The target is a bacterial deazaflavin-dependent oxidoreductase of the nitroreductase family. Its site spreads across strands, helices and several loops, mixing aromatic and aliphatic side chains with charged groups and exposed backbone.

Target sequence: MFKTHAAVYEGSDGRIGAWFGLPTLLLTVVGRKSGKRYSTPLAYFEDGGSYVVVGSDGAARRDPQWWKNLTANPNGSIRVGRKQLDVRARLATGDERARLWELGKGVNPMWSKYQKRTKRELPVVVLTPKS

Starting design, a helical minibinder of 72 residues: SSAEAAAAIVDRYLAENPDVSPEARAAFAELKAQGDEATKDSYRSLFSLAFVPLSDSQEEVLDELLDIPDDD

The two are predicted to dock like this:
């Protein structure tokens, strides 16, 4: 019984929500005003060794704070599974965004629903591990 | 703080809904254990991940989480 609960946490590789079929990472960023660290669980998918996340924020009218913080300081970290990785963030644009958006529709169907509910273009953010 | 308001909304939902899975409860507990590093965005994001697709009542909770004023 205890082993079963611990196995759920470790079997998800620290990914909150993995048992719902959505791979999840924990993103930590530096607050642009406070300088403090803030952590947000996000659905993700992998592309070429990088981790891709979407700034949907439940179709909120404004971009999420974690993305605003990353535009001010693109250095962050992720916990994905049992790994802790330093990452550098960038916005996907043009053909890269279009490709990643199409891939993401197969990963988290809510991203398309959220995009339809807002006029802002949801940011597609690429988190690349630092070597 | 807005993070405390978000946690309170989630705690209320969990108390009112005993059928929420142990896995979802554990995920919220993990987020809460992050203390000051968790924000209202964190709770809102996790809520939307834990319940897919959201029921009508869960959509209402997500709206409550969206309505929390910023800390400044």
């Amino acid at each position: 019984m205890f082993k079963t609960h611990a196995a759920v946490y470790e079997g998800s590789d620290g990914r909150i929500g993995a048992w719902f079929g959505l791979p999840t990472l924990l993103l930590t960023v530096v607050g642009r005003k406070s300088g403090k660290r803030y952590s947000t669980p996000l659905a993700y998918f992998e592309d070429g060794g990088s981790y891709v996340v979407v700034g949907s924020d439940g179709a909120a009218r404004r971009d999420p704070q974690w993305w605003k913080n990353l535009t001010a300081n693109p250095n962050g970290s992720i916990r994905v599974g049992r790994k802790q990785l330093d990452v550098r963030a960038r916005l996907a644009t043009g053909d890269e965004r279009a490709r990643l958006w199409e891939l993401g529709k197969g990963v988290n169907p809510m991203w398309s629903k959220y995009q339809k509910r807002t006029k802002r273009e949801l940011p597609v953010v690429v988190l690349t591990p630092k070597s | 703080s807005s993070a405390e308001a978000a946690a309170a909304i989630v705690d209320r939902y969990l108390a009112e809904n005993p059928d929420v899975s142990p896995e979802a409860r554990a995920a919220f507990a993990e987020l809460k254990a992050q203390g000051d590093e968790a924000t209202k965005d964190s709770y809102r994001s996790l809520f939307s991940l834990a319940f897919v697709p959201l029921s009508d009542s869960q959509e209402e909770v997500l709206d409550e989480l969206l309505d929390i004023p910023d800390d400044d």

All structures and effects on binding described here are computed, not measured. Each step alters the best design so far. Substitutions always belong to the binder, and target residues are identified as such.

## Step 1: positions 41 and 50

Serine in place of Asp41, with tryptophan in place of Ala50, is predicted to diminish binding greatly. Asp41 hydrogen-bonds to the backbone of target Gln65, despite the like charge of target Asp57 nearby, while Ala50 rests against target Phe20. The variant cannot be placed reliably; a lost bond or crowding by tryptophan could each be responsible.

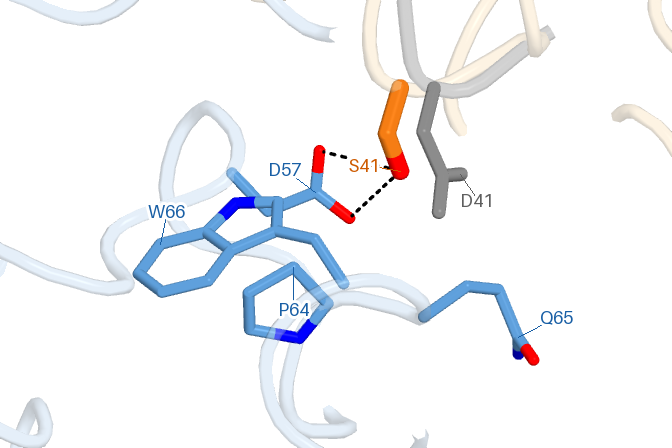
Serine (new, orange) in place of Asp41 (old, gray), with target Asp57, Gln65 and Trp66 in blue. Throughout, dashed lines are the polar contacts of just the one model drawn; the text counts only contacts that most of the models share.

## Step 2: positions 23, 44, 62 and 66

Lysine in place of Glu23, tyrosine in place of Arg44, phenylalanine in place of Leu62 and valine in place of Leu66 leave predicted binding about level. Tyr44 trades a salt bridge to target Asp57 for packing, Phe62 settles against target Tyr114, Val66 leaves target Ala60, and Lys23 stays on target Trp19. The binder shifts, and gains may offset losses. Nothing is kept.

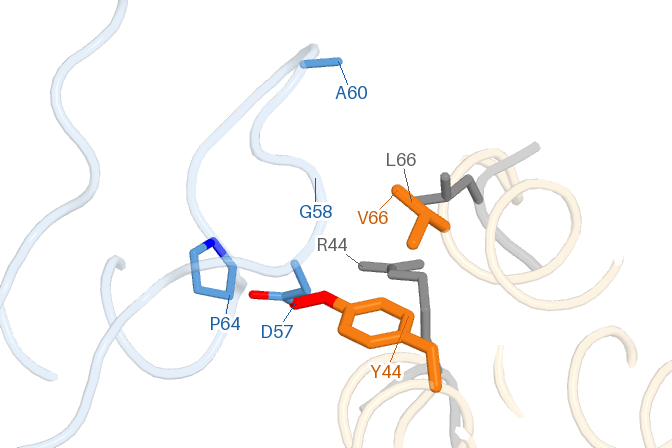
Valine in place of Leu66 and tyrosine in place of Arg44, with target Asp57 and Ala60.

## Step 3: position 42

With leucine in place of Ser42, the modelled interaction gets weaker. Serine hydrogen-bonds to the backbone of target Ser39; leucine, lacking a hydroxyl, leans on target Thr40 instead. Binder Glu37 also loses its backbone pairing with target Ser39, suggesting that this strand suits a small polar partner.

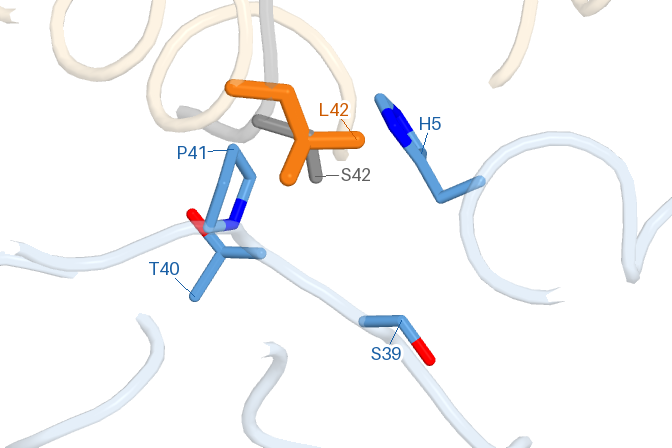
Leucine in place of Ser42, with target Ser39, Thr40 and Pro41.

## Step 4: positions 45 and 50

Histidine in place of Ser45 and valine in place of Ala50 are predicted to diminish binding sharply. Ser45 bonds to the backbone of target Pro41, and Ala50 meets target Phe20. Larger side chains may hold helix 3 away, though no dependable model of the complex emerges to show it.

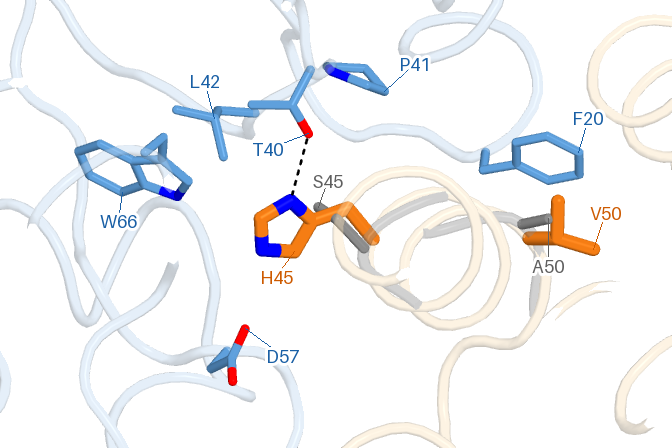
Histidine in place of Ser45 and valine in place of Ala50, with target Phe20 and Pro41.

## Step 5: positions 26, 41 and 66

With phenylalanine in place of Ala26, proline in place of Asp41 and alanine in place of Leu66, the modelled interaction gets much weaker. Ala26 has no steady partner, and the variant's placement is uncertain. Proline cannot reproduce aspartate's bond to target Gln65, and alanine may fall short of target Ala60, which Leu66 touches. The starting design remains the best design so far.

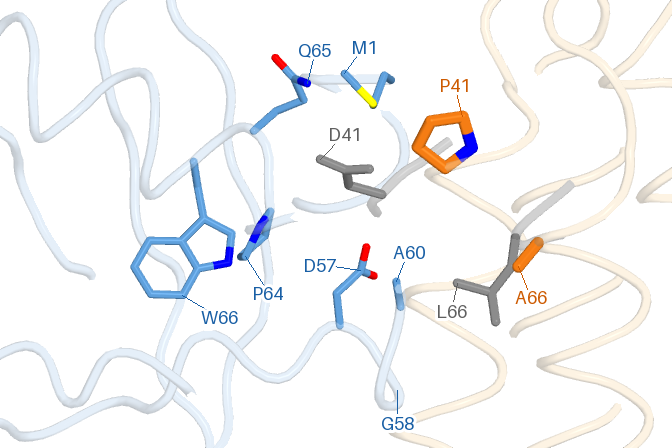
Proline in place of Asp41 and alanine in place of Leu66, with target Ala60 and Gln65.

## Step 6: position 30

Glutamine in place of Glu30 is predicted to boost binding. A salt bridge to target Arg79 gives way to light contact with target Ile16 and Trp19, a nonpolar patch that may prefer a neutral neighbour. Elsewhere, binder Asp41 gains packing on target Trp66 and binder Arg44 bonds to the backbone of target Asp57, although packing on target Pro41 loosens. The substitution is carried forward.

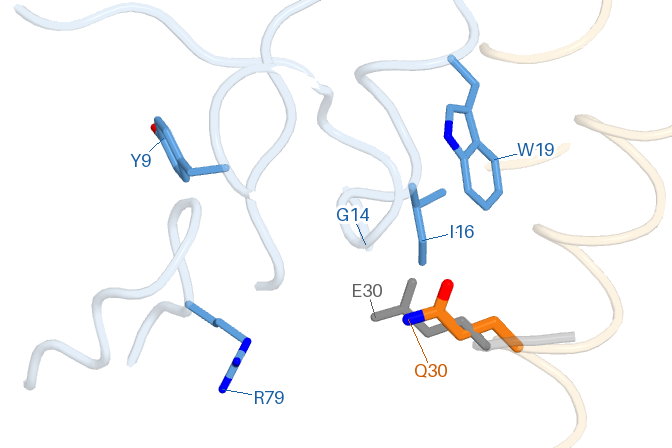
Glutamine in place of Glu30, with target Ile16, Trp19 and Arg79.

## Step 7: positions 42, 49 and 70

Aspartate in place of Ser42, phenylalanine in place of Leu49 and proline in place of Asp70 make the modelled interaction far weaker. Ser42 bonds to target Ser39, Leu49 grazes the surface around target Leu22, and Asp70 pairs with target Arg62. The variant finds no convincing orientation, so lost polar contacts and added bulk are both only suspects.

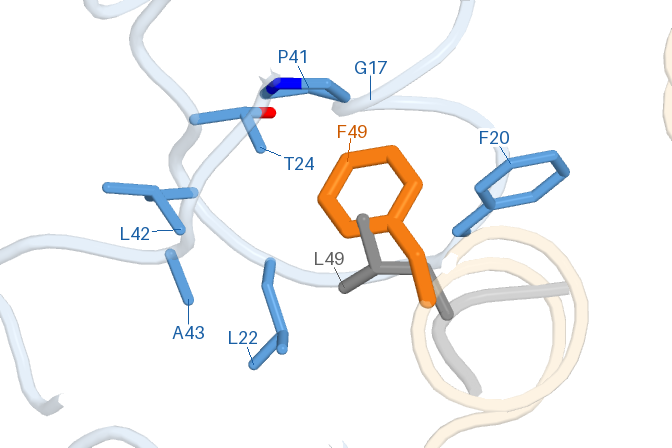
Phenylalanine in place of Leu49, with target Phe20, Leu22 and Pro41.

## Step 8: positions 41, 44 and 48

Histidine in place of Asp41, asparagine in place of Arg44 and valine in place of Ser48 are predicted to diminish binding severely. In a shifted complex, His41 and Asn44 hydrogen-bond to target Asp57, and Val48 meets target Tyr114. These contacts apparently cannot replace arginine's salt bridge and aspartate's bonds to the backbone of target Gln65 and Trp66, where amide groups would suit a carboxylate.

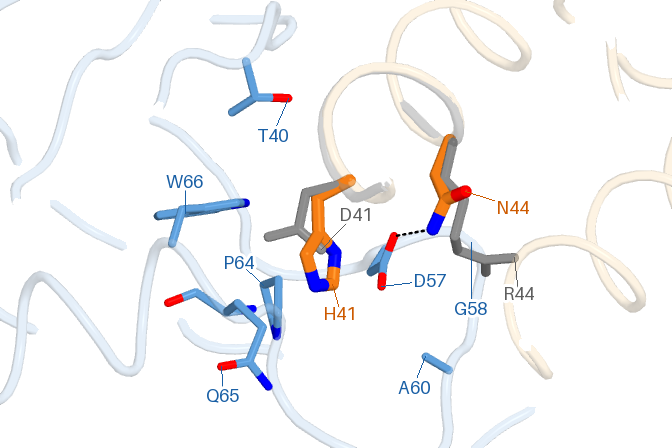
Histidine in place of Asp41 and asparagine in place of Arg44, with target Asp57, Gln65 and Trp66.

## Step 9: positions 27, 50 and 71

Given valine in place of Ala27, histidine in place of Ala50 and proline in place of Asp71, the modelled interaction gets much weaker. Both alanines touch target Phe20, whereas their replacements rest only on target Trp19 as the binder moves, perhaps for lack of room. Pro71 stays against target Tyr38, but binder Asp72 loses its hydrogen bond there.

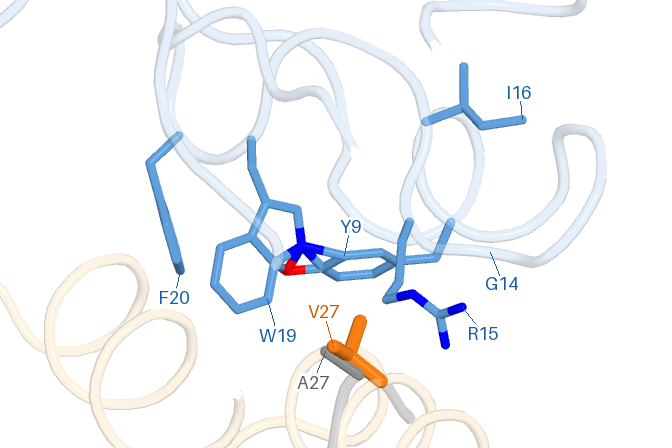
Valine in place of Ala27, with target Trp19 and Phe20.

## Step 10: positions 23 and 44

Isoleucine in place of Glu23 and lysine in place of Arg44 leave the modelled interaction essentially unchanged. Ile23 sits more snugly against target Trp19 and Phe20. Lys44 keeps the bond to the backbone of target Asp57 but loses the salt bridge. The effects may cancel, and neither substitution is kept.

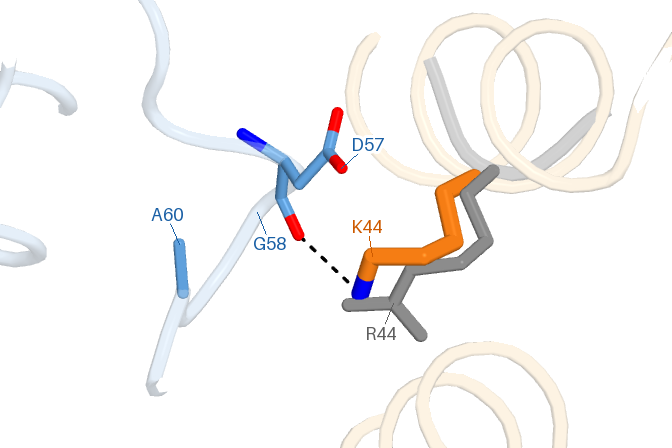
Lysine in place of Arg44, with target Asp57, Gly58 and Ala60.

## Step 11: positions 26, 52, 59 and 66

With glutamine in place of Ala26, proline in place of Val52, glutamine in place of Glu59 and glutamate in place of Leu66, the modelled interaction gets stronger. Where leucine simply touches target Ala60, Glu66 adds a salt bridge to target Arg61 and bonds to the backbone of target Arg61 and Arg62. Gln26 reaches target Phe2, Pro52 stays on target Met110, and Gln59 gives up a salt bridge to target Arg117. An acid plausibly suits the arginine-bearing loop, but its contribution is not isolated. All four are carried forward.

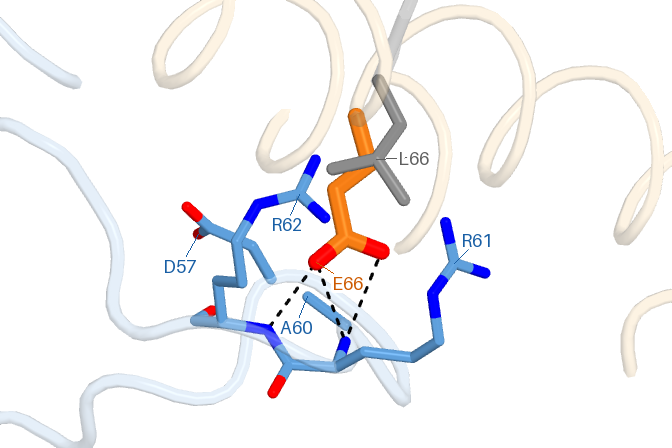
Glutamate in place of Leu66, with target Ala60, Arg61 and Arg62.

## Step 12: positions 23, 45, 70 and 72

Lysine in place of Glu23, arginine in place of Ser45, asparagine in place of Asp70 and tyrosine in place of Asp72 are predicted to diminish binding greatly. Beforehand, Glu23 touches target Trp19, Asp70 pairs with target Arg32 and Lys68, and Asp72 hydrogen-bonds along the target's Arg32 to Ser34 loop. No trustworthy complex results. Removing acids beside this basic loop may hurt, as may forcing arginine against target Pro41.

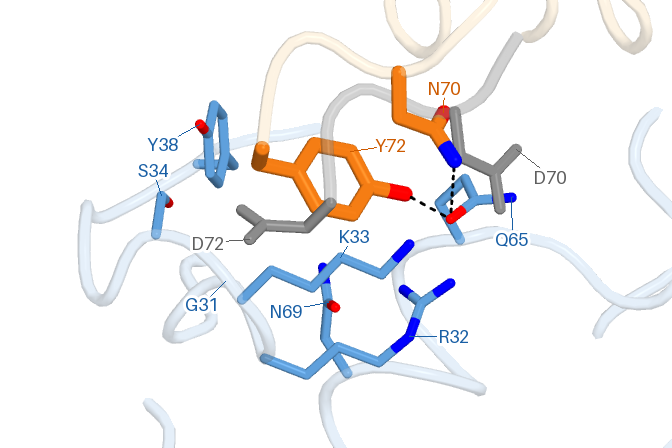
Tyrosine in place of Asp72 and asparagine in place of Asp70, with target Arg32, Ser34, Tyr38 and Gln65.

## Step 13: position 9

Valine in place of Ile9 makes no appreciable difference to predicted binding. Neither side chain, on helix 1, has a lasting contact with the target. Isoleucine is retained.

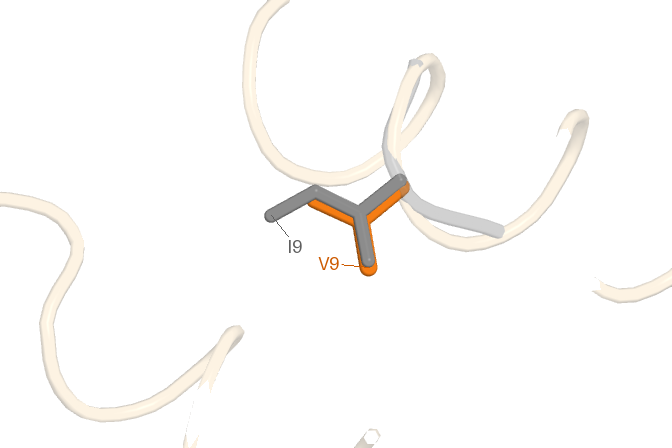
Valine in place of Ile9, with no target residue near enough to draw.

## Step 14: positions 23, 27, 46 and 67

Aspartate in place of Glu23, serine in place of Ala27, methionine in place of Leu46 and proline in place of Asp67 make the modelled interaction far weaker. The first three original residues cover target Ile16, Trp19 and Phe20, while Asp67 forms salt bridges with target Arg61 and Arg62. The new arrangement is unresolved, but serine adds polarity at a nonpolar patch, and proline removes a charge and may distort helix 4.

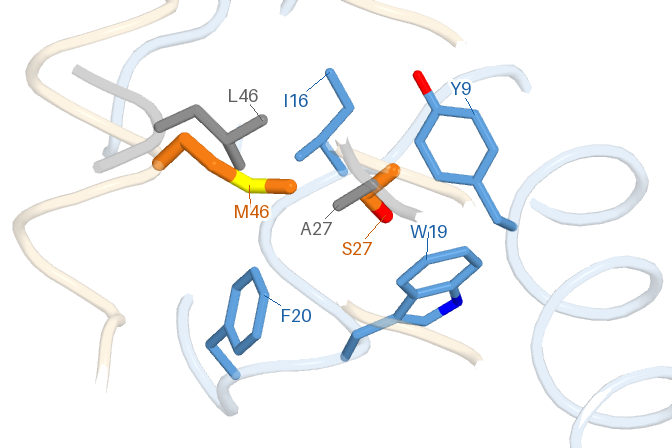
Serine in place of Ala27 and methionine in place of Leu46, overlaid on the earlier design's pose, with target Ile16, Trp19 and Phe20.

## Step 15: positions 9, 34 and 55

Valine in place of Ile9, leucine in place of Gln34 and threonine in place of Ser55 are predicted to boost binding. Gln34 only brushes target Leu26 and Ser39, whereas Leu34 nestles against target Ile16. Position 55 has no steady partner and Val9 alone is neutral, so leucine's hydrophobic contact is the likeliest cause, though unproven. This becomes the best design so far.

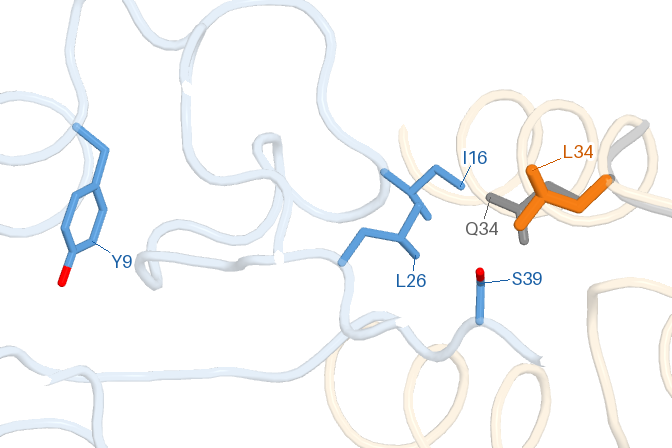
Leucine in place of Gln34, with target Ile16, Leu26 and Ser39.

## Step 16: position 27

Proline in place of Ala27 is predicted to diminish binding. Both touch target Phe20, and although binder Ala24 loses that ring, binder Leu49 gains it, so the contacts explain little. Proline lacks a backbone amide hydrogen and may bend helix 2.

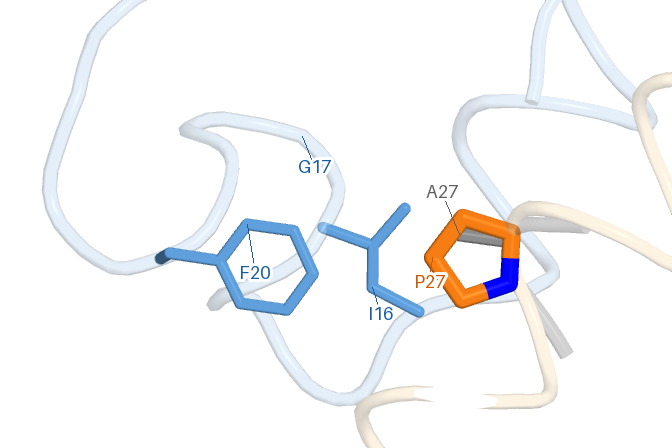
Proline in place of Ala27, with target Ile16, Gly17 and Phe20.

## Step 17: positions 24 and 31

With tyrosine in place of Ala24 and glutamine in place of Leu31, the modelled interaction gets weaker. Tyr24 preserves contact with target Phe20, but Gln31 scarcely reaches target Pro41, where leucine packs. Losing that nonpolar contact could be the cost, as could tyrosine's bulk.

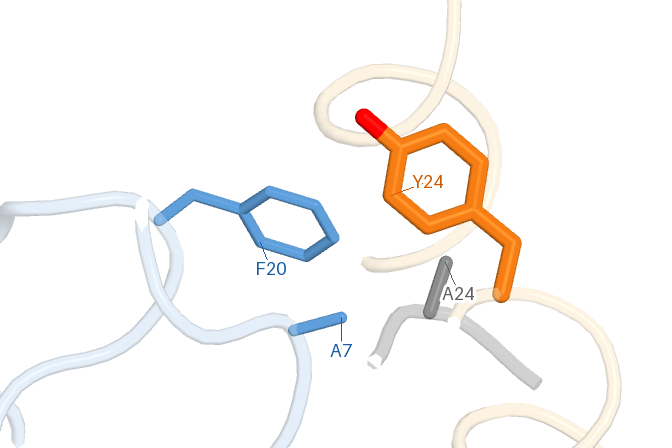
Tyrosine in place of Ala24, with target Ala7 and Phe20.

## Step 18: positions 56 and 62

With proline in place of Asp56 and phenylalanine in place of Leu62, the modelled interaction gets stronger. Leucine skims target Gly58, while the broader ring lies against target Asp57 and Gly58. Pro56 has no steady target contact but may stabilize the start of helix 4. Phe62 also appears in the neutral step 2, so context may matter, and neither substitution earns sole credit. Both are kept.

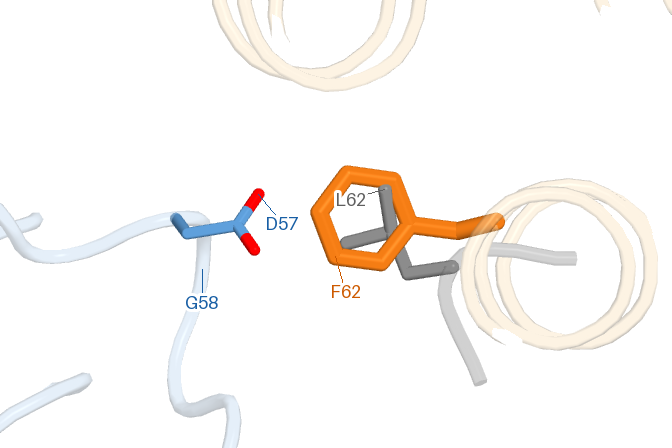
Phenylalanine in place of Leu62, with target Asp57 and Gly58.

## The resulting design

The design from step 18 is the best overall. It combines the substitutions of steps 6, 11, 15 and 18, and its modelled interaction is far stronger than the starting design's.

Final sequence: SSAEAAAAVVDRYLAENPDVSPEARQAFAQLKALGDEATKDSYRSLFSLAFPPLTPSQQEVFDELEDIPDDD

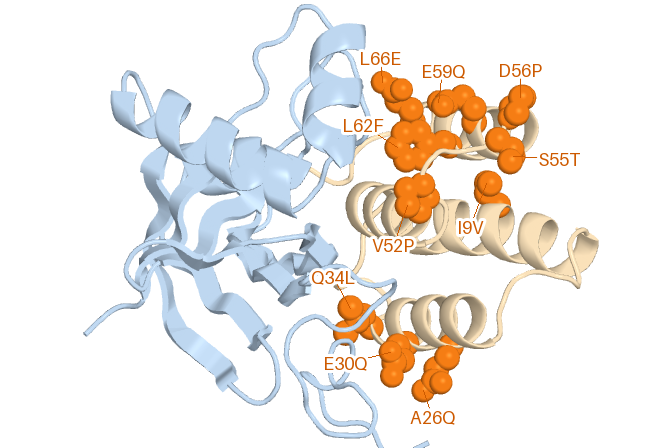
The whole final complex, with the target pale blue, the binder pale orange and side chains that differ from the start as orange spheres.

## What this target wants

The predictions favor a polar centre on binder helix 3: aspartate at 41 for the backbone of target Gln65 and Trp66, serines at 42 and 45 for the backbone of target Ser39 and Pro41, and arginine at 44 for target Asp57. Lysine and tyrosine at 44 are tolerated alongside other substitutions. Nearby, binder Glu37 pairs with the target's strand.

Around target Trp19 and Phe20, they favor compact nonpolar residues, with alanine at binder positions 24, 27 and 50 and leucine at 46 and 49. Neutral glutamine is preferred to glutamate at 30. Binder Leu34, Pro52 and Phe62 provide outlying packing, though each arrives in company.

The predictions also favor an acidic tail, with binder Asp70 to Asp72 reaching target Gln65, Tyr38 and the Lys33 loop. Binder Glu66 is less certain, since its contacts with the target's arginines do not persist in the final model.

They argue against leucine at binder position 42 and proline at 27, each tested alone. Combined substitutions further suggest avoiding bulk at 45 and 50, replacing Asp41, or stripping the tail of its charge.